Student: What kind of surface does the binder cover? The target is an outer membrane protein from Bacteroides caccae: MNGHKFLKDDIFSVMLAVKIPLFHWGEGHGKIKSAKIELQKAEVMRDEMIEKMQLEVTRNYNILNEAELEVELTENAFSYAEENLQESSKSFETGMETLANFLEAQASWQKAYFEVISAKINYHIAKSKYLNSIGGL

The starting design is an 84-residue minibinder: MSDKEQMIDQLEYNKNFLKEYMPDNPKAPKLIKEIEDLIEKIKKGEGDLAVDVKELQDIILRVTNAVVEEAADKDDKDKDKDKD

Here is the predicted structure of the unmutated complex.
Amino acid sequence: MNGHKFLKDDIFSVMLAVKIPLFHWGEGHGKIKSAKIELQKAEVMRDEMIEKMQLEVTRNYNILNEAELEVELTENAFSYAEENLQESSKSFETGMETLANFLEAQASWQKAYFEVISAKINYHIAKSKYLNSIGGL
Amino acid sequence: MSDKEQMIDQLEYNKNFLKEYMPDNPKAPKLIKEIEDLIEKIKKGEGDLAVDVKELQDIILRVTNAVVEEAADKDDKDKDKDKD
Repeated sequence: MNGHKFLKDDIFSVMLAVKIPLFHWGEGHGKIKSAKIELQKAEVMRDEMIEKMQLEVTRNYNILNEAELEVELTENAFSYAEENLQESSKSFETGMETLANFLEAQASWQKAYFEVISAKINYHIAKSKYLNSIGGL
Repeated sequence: MSDKEQMIDQLEYNKNFLKEYMPDNPKAPKLIKEIEDLIEKIKKGEGDLAVDVKELQDIILRVTNAVVEEAADKDDKDKDKDKD
């Protein structure tokens, strides 16, 4: 005899035990206790849902703050790159700077500009996600 | 890396960016064509380097302005849709 047969018999025993409570005349107490348990389950589910909603709002708010900071940082970096390009262009025109250095300044300026654009797009997305997370309340 | 290679790499970057970011914008095909023409001109080596540098500078500025306009148009449309 192997253990697999005992496992199947345990399942049938559990099914039979479920029918026994129907013959007890304590049904009034069972209904009140069952209603209290159902209320407690509903309260726990509500509290868990509220907690999950609060966590989602907090996460989206943090992402939005990070995106807003990135816009500021990329705008500052672009401002410096723009000034550097203007100075590099003048130095190149007067022969005081090499073509390689000027091309590097130009590439840096364009990269910084595209980073501003990317940061602004990302901010818009993060703002929409945050507004959705609070607007659905 | 030579100056010509550096200029070509910059132009190739701009061409690829136009294709990826704004493939449907009517300005993109014209700018891509101009980029391709300048790349071929630099490869031939027939032009004055100072003239090629000036053309590169002009193309990069025009690509950048077109990208900024595309980003702004998308943003303005989204704001108009949200207004009640």

Tutor: It covers a helical face where aromatic and aliphatic side chains mix with glutamines, using its own first and third helices. Residues we number above 84 are the target's, and the rest are the binder's. All structures and binding effects here are computed, not measured, and may be mistaken.

Student: The first round mutates phenylalanine 17 to leucine. Phe17, in the first helix, rests against the target's Phe114. Is the prediction better, worse or a tie?

Tutor: Worse. No reliable bound arrangement emerges, so I can only suggest that the smaller side chain covers Phe114 less well here.

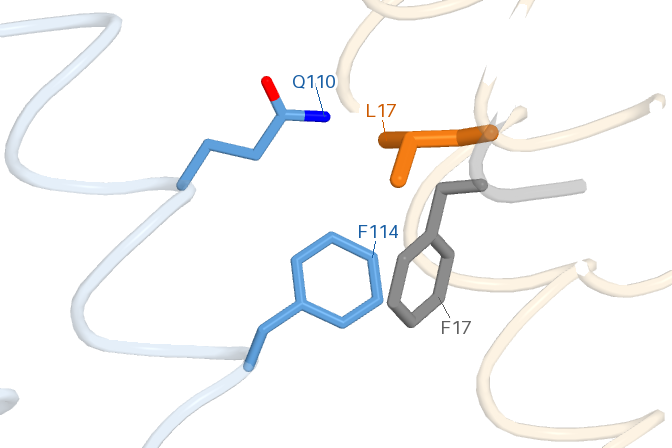
Phenylalanine 17 to leucine near Gln110 and Phe114, with the old side chain gray, the new one orange and target residues blue. Throughout, dashed lines are the polar contacts of just the one model drawn; the text counts only contacts that most of the models share.

Student: What verdict would you give phenylalanine 17 to leucine plus isoleucine 60 to methionine? Ile60, in the third helix, lies against Gln106 and Gln110.

Tutor: Unfavourable; predicted binding goes down, and the placement is again uncertain. Leu17 already fares poorly alone, so this says little about methionine.

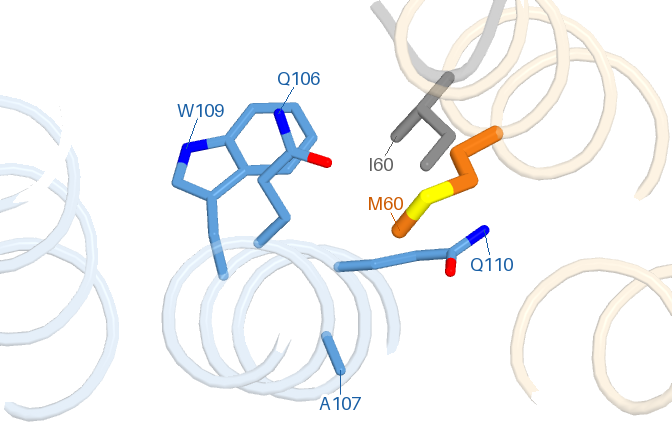
Isoleucine 60 to methionine near Gln106, Ala107, Trp109 and Gln110.

Student: Asp3 touches Leu99, and Val67 touches Phe114. If I introduce aspartate 3 to glutamate and valine 67 to leucine, does predicted binding go down?

Tutor: Yes, it drops. Both side chains lengthen, but without a dependable model of the complex, neither can be singled out.

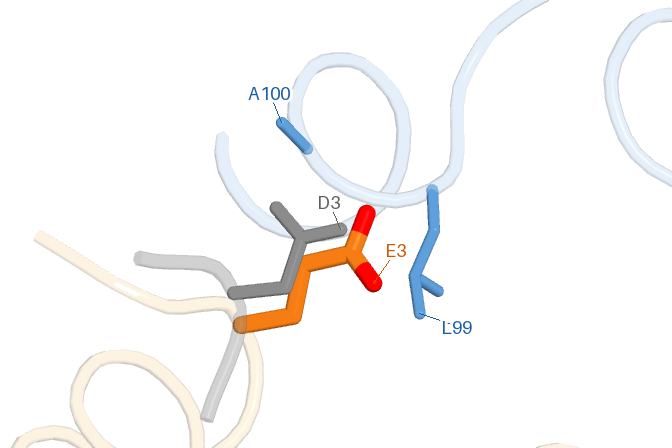
Aspartate 3 to glutamate near Leu99 and Ala100.

Student: Asn14 hydrogen-bonds to Gln110, and Leu61 grazes Trp109. Does asparagine 14 to lysine with leucine 61 to alanine enhance modelled binding?

Tutor: No, it reduces it, leaving the new contacts uncertain. Lysine may partner Gln110 poorly, or alanine may remove useful bulk.

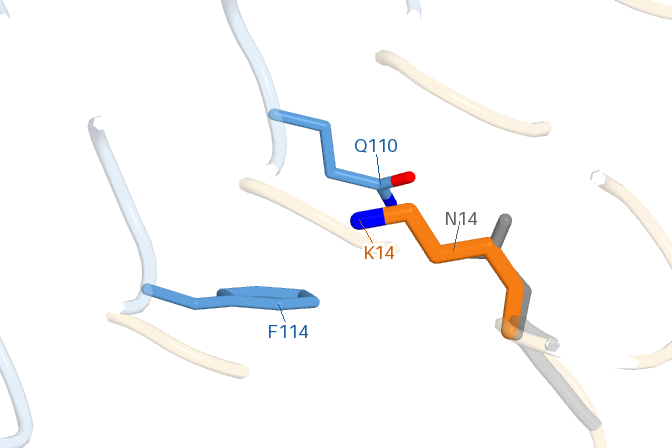
Asparagine 14 to lysine near Gln110 and Phe114, with the variant laid onto the earlier design's pose.

Student: Is predicted binding lost with asparagine 14 to glutamine and aspartate 75 to alanine? Asp75, in the third helix, only brushes His124.

Tutor: No, it's gained, and this becomes the working design. Gln14 keeps the bond to Gln110, Ala75 settles against Ile121, and the binder's Met7 shifts from Leu103 to Leu99. A small nonpolar group plausibly suits Ile121 better than a charge, though the mutations arrive together.

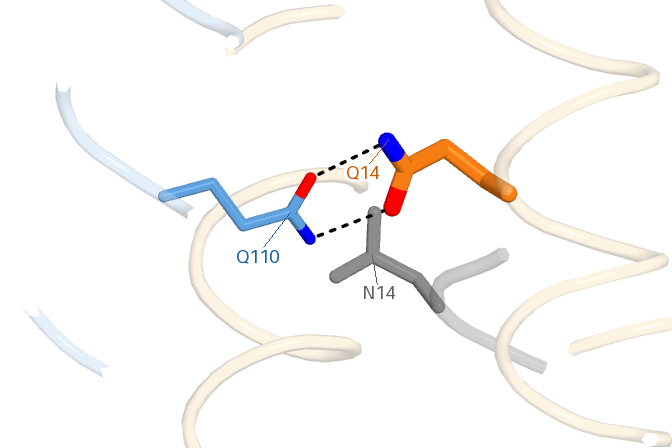
Asparagine 14 to glutamine beside Gln110.

Student: Next is alanine 50 to lysine, at a third-helix position with no lasting target contact. Better, worse or tie?

Tutor: Better, by prediction, so Lys50 joins the working design. It just reaches Glu93. Attraction between opposite charges may help, although the contact is light.

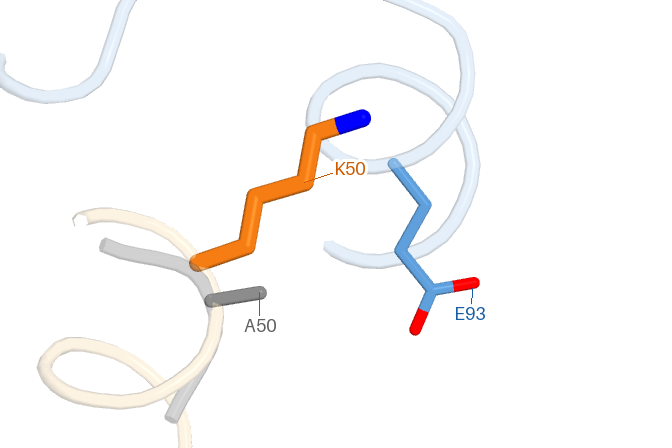
Alanine 50 to lysine near Glu93.

Student: What is the verdict on aspartate 3 to tryptophan, where Asp3 meets Leu99?

Tutor: Neutral; predicted binding is about flat, and Asp3 stays. Tryptophan only skims Leu99, while the binder's Gln6 and Leu49 pick up contacts with it. The big ring apparently finds little to bury itself against.

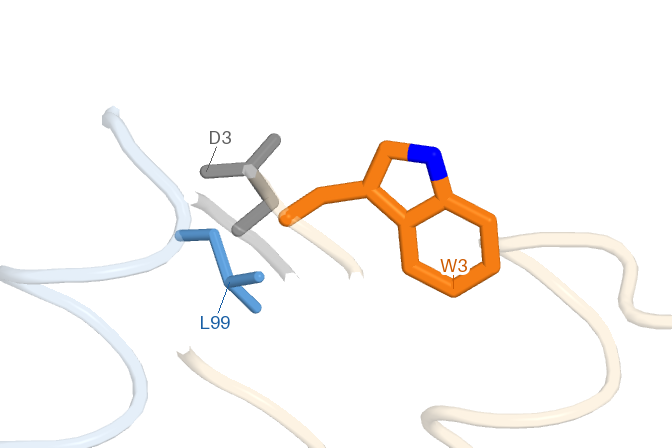
Aspartate 3 to tryptophan beside Leu99.

Student: Val53 sits against Phe92 and Phe102, while Gln57 touches Phe102 and hydrogen-bonds to Gln106. With valine 53 to alanine and glutamine 57 to leucine, does modelled binding go down?

Tutor: Yes, it drops sharply. Ala53 still touches both rings and gains a backbone hydrogen bond with Gln106. Leu57 leaves Phe102 and lies against Gln106 without bonding to it, and Gln6 loses its bond to the Ala100 backbone. Thinner packing and lost polar pairing could both contribute.

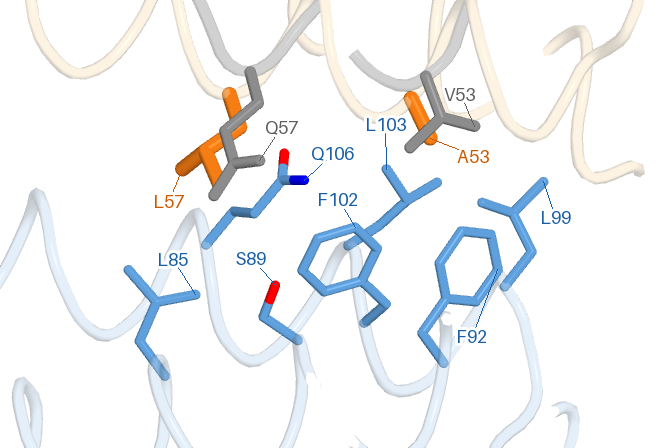
Valine 53 to alanine and glutamine 57 to leucine near Phe92, Phe102 and Gln106.

Student: Gln14 bonds to Gln110. Does reverting it, glutamine 14 to asparagine, enhance predicted binding?

Tutor: No, it is essentially unaltered, so Gln14 stays. Either amide bonds to Gln110, which suggests that Ala75 supplies the earlier gain. Gln57's bond to Gln106 also disappears here without evident cost.

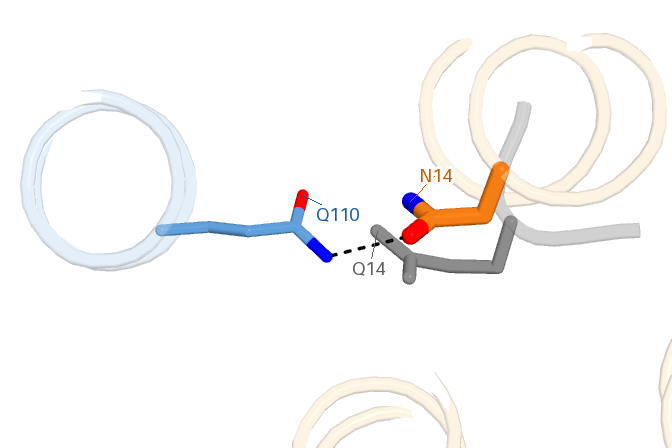
Glutamine 14 to asparagine beside Gln110.

Student: Leu56 lightly touches Leu103, and Val67 rests on Phe114. Is predicted binding lost with leucine 56 to phenylalanine and valine 67 to asparagine?

Tutor: Yes, it declines steeply, and no trustworthy complex results. The ring might crowd Leu103, or the polar amide might be a poor neighbour for Phe114.

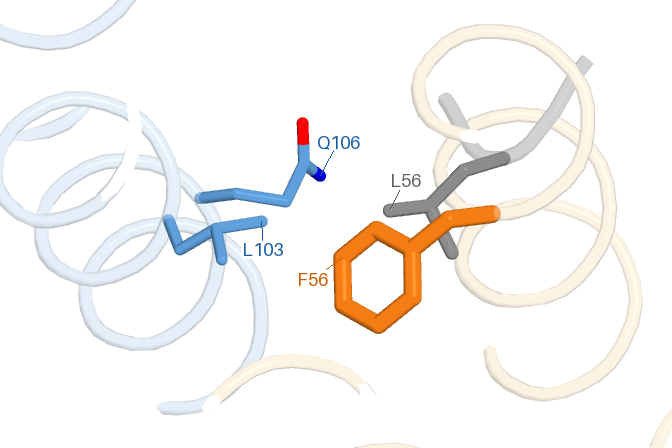
Leucine 56 to phenylalanine near Leu103 and Gln106.

Student: How would you tag valine 63 to serine? Val63, in the third helix, makes only glancing contact with Gln110.

Tutor: Worse, in the prediction. Ser63 has no steady target contact. The binder's Asn65 gains a bond to Tyr113 and Thr64 gains Gln110, but Thr64 loses Trp109, and both Thr64 and Phe17 lose Phe114. Valine may support its neighbours' packing.

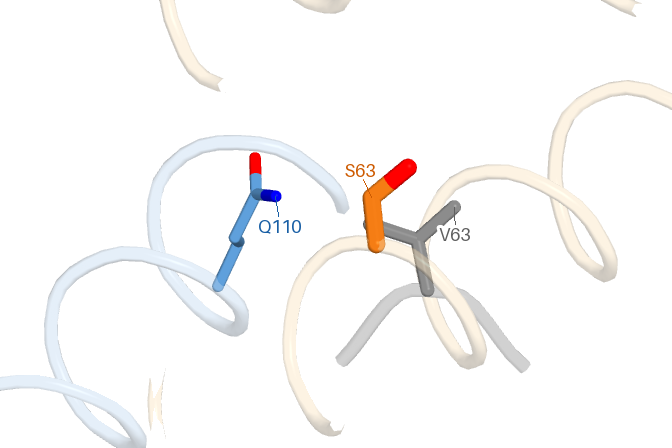
Valine 63 to serine near Gln110.

Student: And the verdict on aspartate 3 to valine, next to Leu99?

Tutor: Strongly unfavourable; predicted binding falls a long way, with no reliable placement. Valine's branched shape may disturb the start of the helix. Since tryptophan is tolerated, losing the charge is unlikely to be the whole reason.

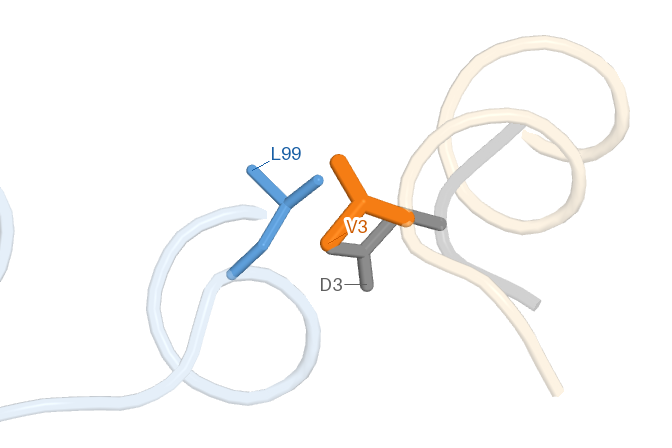
Aspartate 3 to valine beside Leu99.

Student: If I introduce valine 63 to alanine, at that glancing contact with Gln110, does modelled binding go down?

Tutor: Yes, it drops, with the same contacts gained and lost as for serine. Alanine is nonpolar, so missing bulk is a likelier cause than serine's hydroxyl.

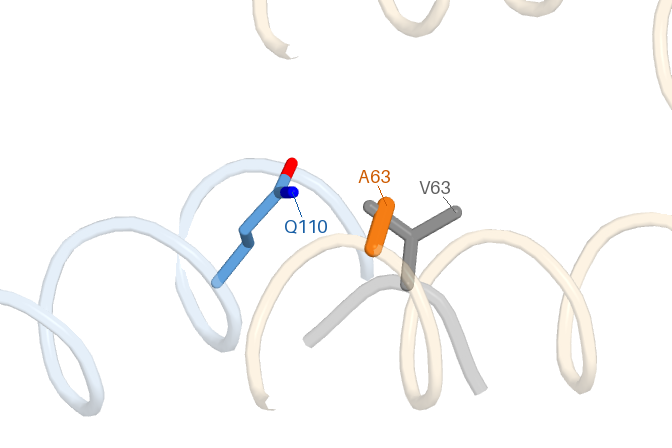
Valine 63 to alanine near Gln110.

Student: In the first helix, Tyr13 now just brushes Gln110, and Phe17 rests on Phe114. Does tyrosine 13 to lysine with phenylalanine 17 to leucine enhance predicted binding?

Tutor: Yes, it does, and both enter the working design. Lys13 makes no steady target contact, Leu17 keeps Phe114, and the binder's Thr64 and Val68 gain Gln110 and Phe114, respectively. Removing two rings may let the third helix settle closer. Leu17 fares poorly in the starting design, so context seems to matter, but Lys13 and the earlier mutations can't be separated as causes.

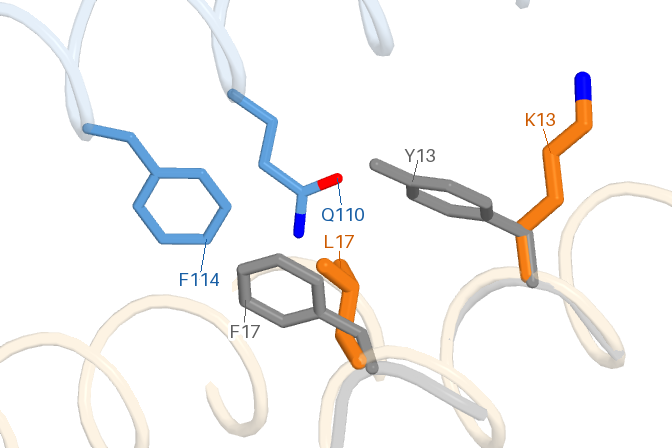
Phenylalanine 17 to leucine and tyrosine 13 to lysine near Gln110 and Phe114.

Student: Gln57 touches Phe102 and bonds to Gln106, and Ala71 grazes Ile121. Is predicted binding lost with glutamine 57 to leucine and alanine 71 to isoleucine?

Tutor: Yes, it declines. Ile71 only skims Ile117, Ser118 and Ile121. Leu57 touches Phe102 and Gln106 but cannot make the hydrogen bond. Val53 loses Phe102, and the bonds from Gln6 and Lys50 to the target's backbone vanish, suggesting a shifted fit.

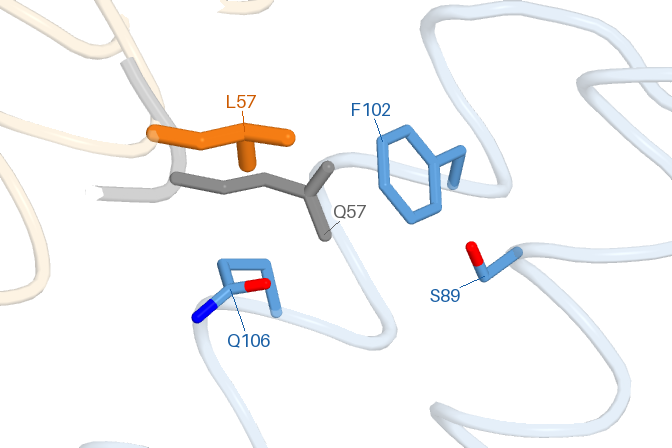
Glutamine 57 to leucine near Ser89, Phe102 and Gln106.

Student: Now take glutamine 57 to leucine with aspartate 73 to glutamate, where Asp73 has no steady target contact. Better, worse or tie?

Tutor: Worse, as modelled. Glu73 makes no steady contact either, and the same losses recur. Leu57 is the likely cause, though it never appears alone. Since the Gln106 bond can lapse harmlessly, the wider shift probably matters too.

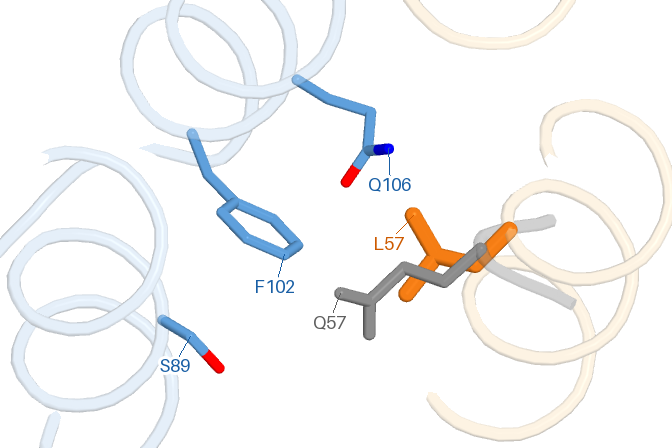
Glutamine 57 to leucine near Ser89, Phe102 and Gln106.

Student: Which design comes out best overall?

Tutor: The one carrying Lys13, Gln14, Leu17, Lys50 and Ala75. It is predicted to bind far better than the start, with a confidently modelled interface: MSDKEQMIDQLEKQKNLLKEYMPDNPKAPKLIKEIEDLIEKIKKGEGDLKVDVKELQDIILRVTNAVVEEAADKADKDKDKDKD

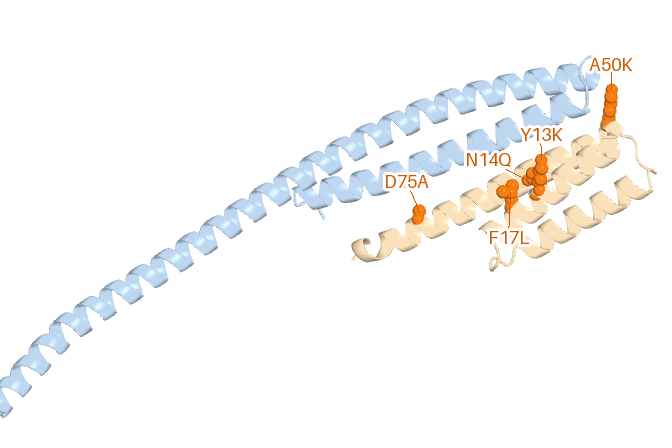
The final complex, with the target pale blue, the binder pale orange and side chains that differ from the start as orange spheres.

Student: So what does this target want from a binder?

Tutor: The predictions favor modest nonpolar side chains against its hydrophobic patches: Val53 on Phe92 and Phe102, Leu17 and Val67 on Phe114, Val68 on Tyr113, Phe114 and Ile117, and Ala75 on Ile121. Leu17 is favored only in the later design, alongside Lys13. Thr64 sits centrally, touching Trp109, Gln110, Tyr113 and Phe114, apparently supported by Val63.

Among polar partners, they favor an amide at 14 for Gln110, glutamine at 57 by Gln106, and lysine at 50, which ends up bonded to the Glu93 backbone. They disfavor shrinking Val63, valine at 3 and, less directly, leucine at 57. Replacements for Val67 also fare poorly, though only in pairs. Extra hydrophobic bulk at 3 brings no predicted gain.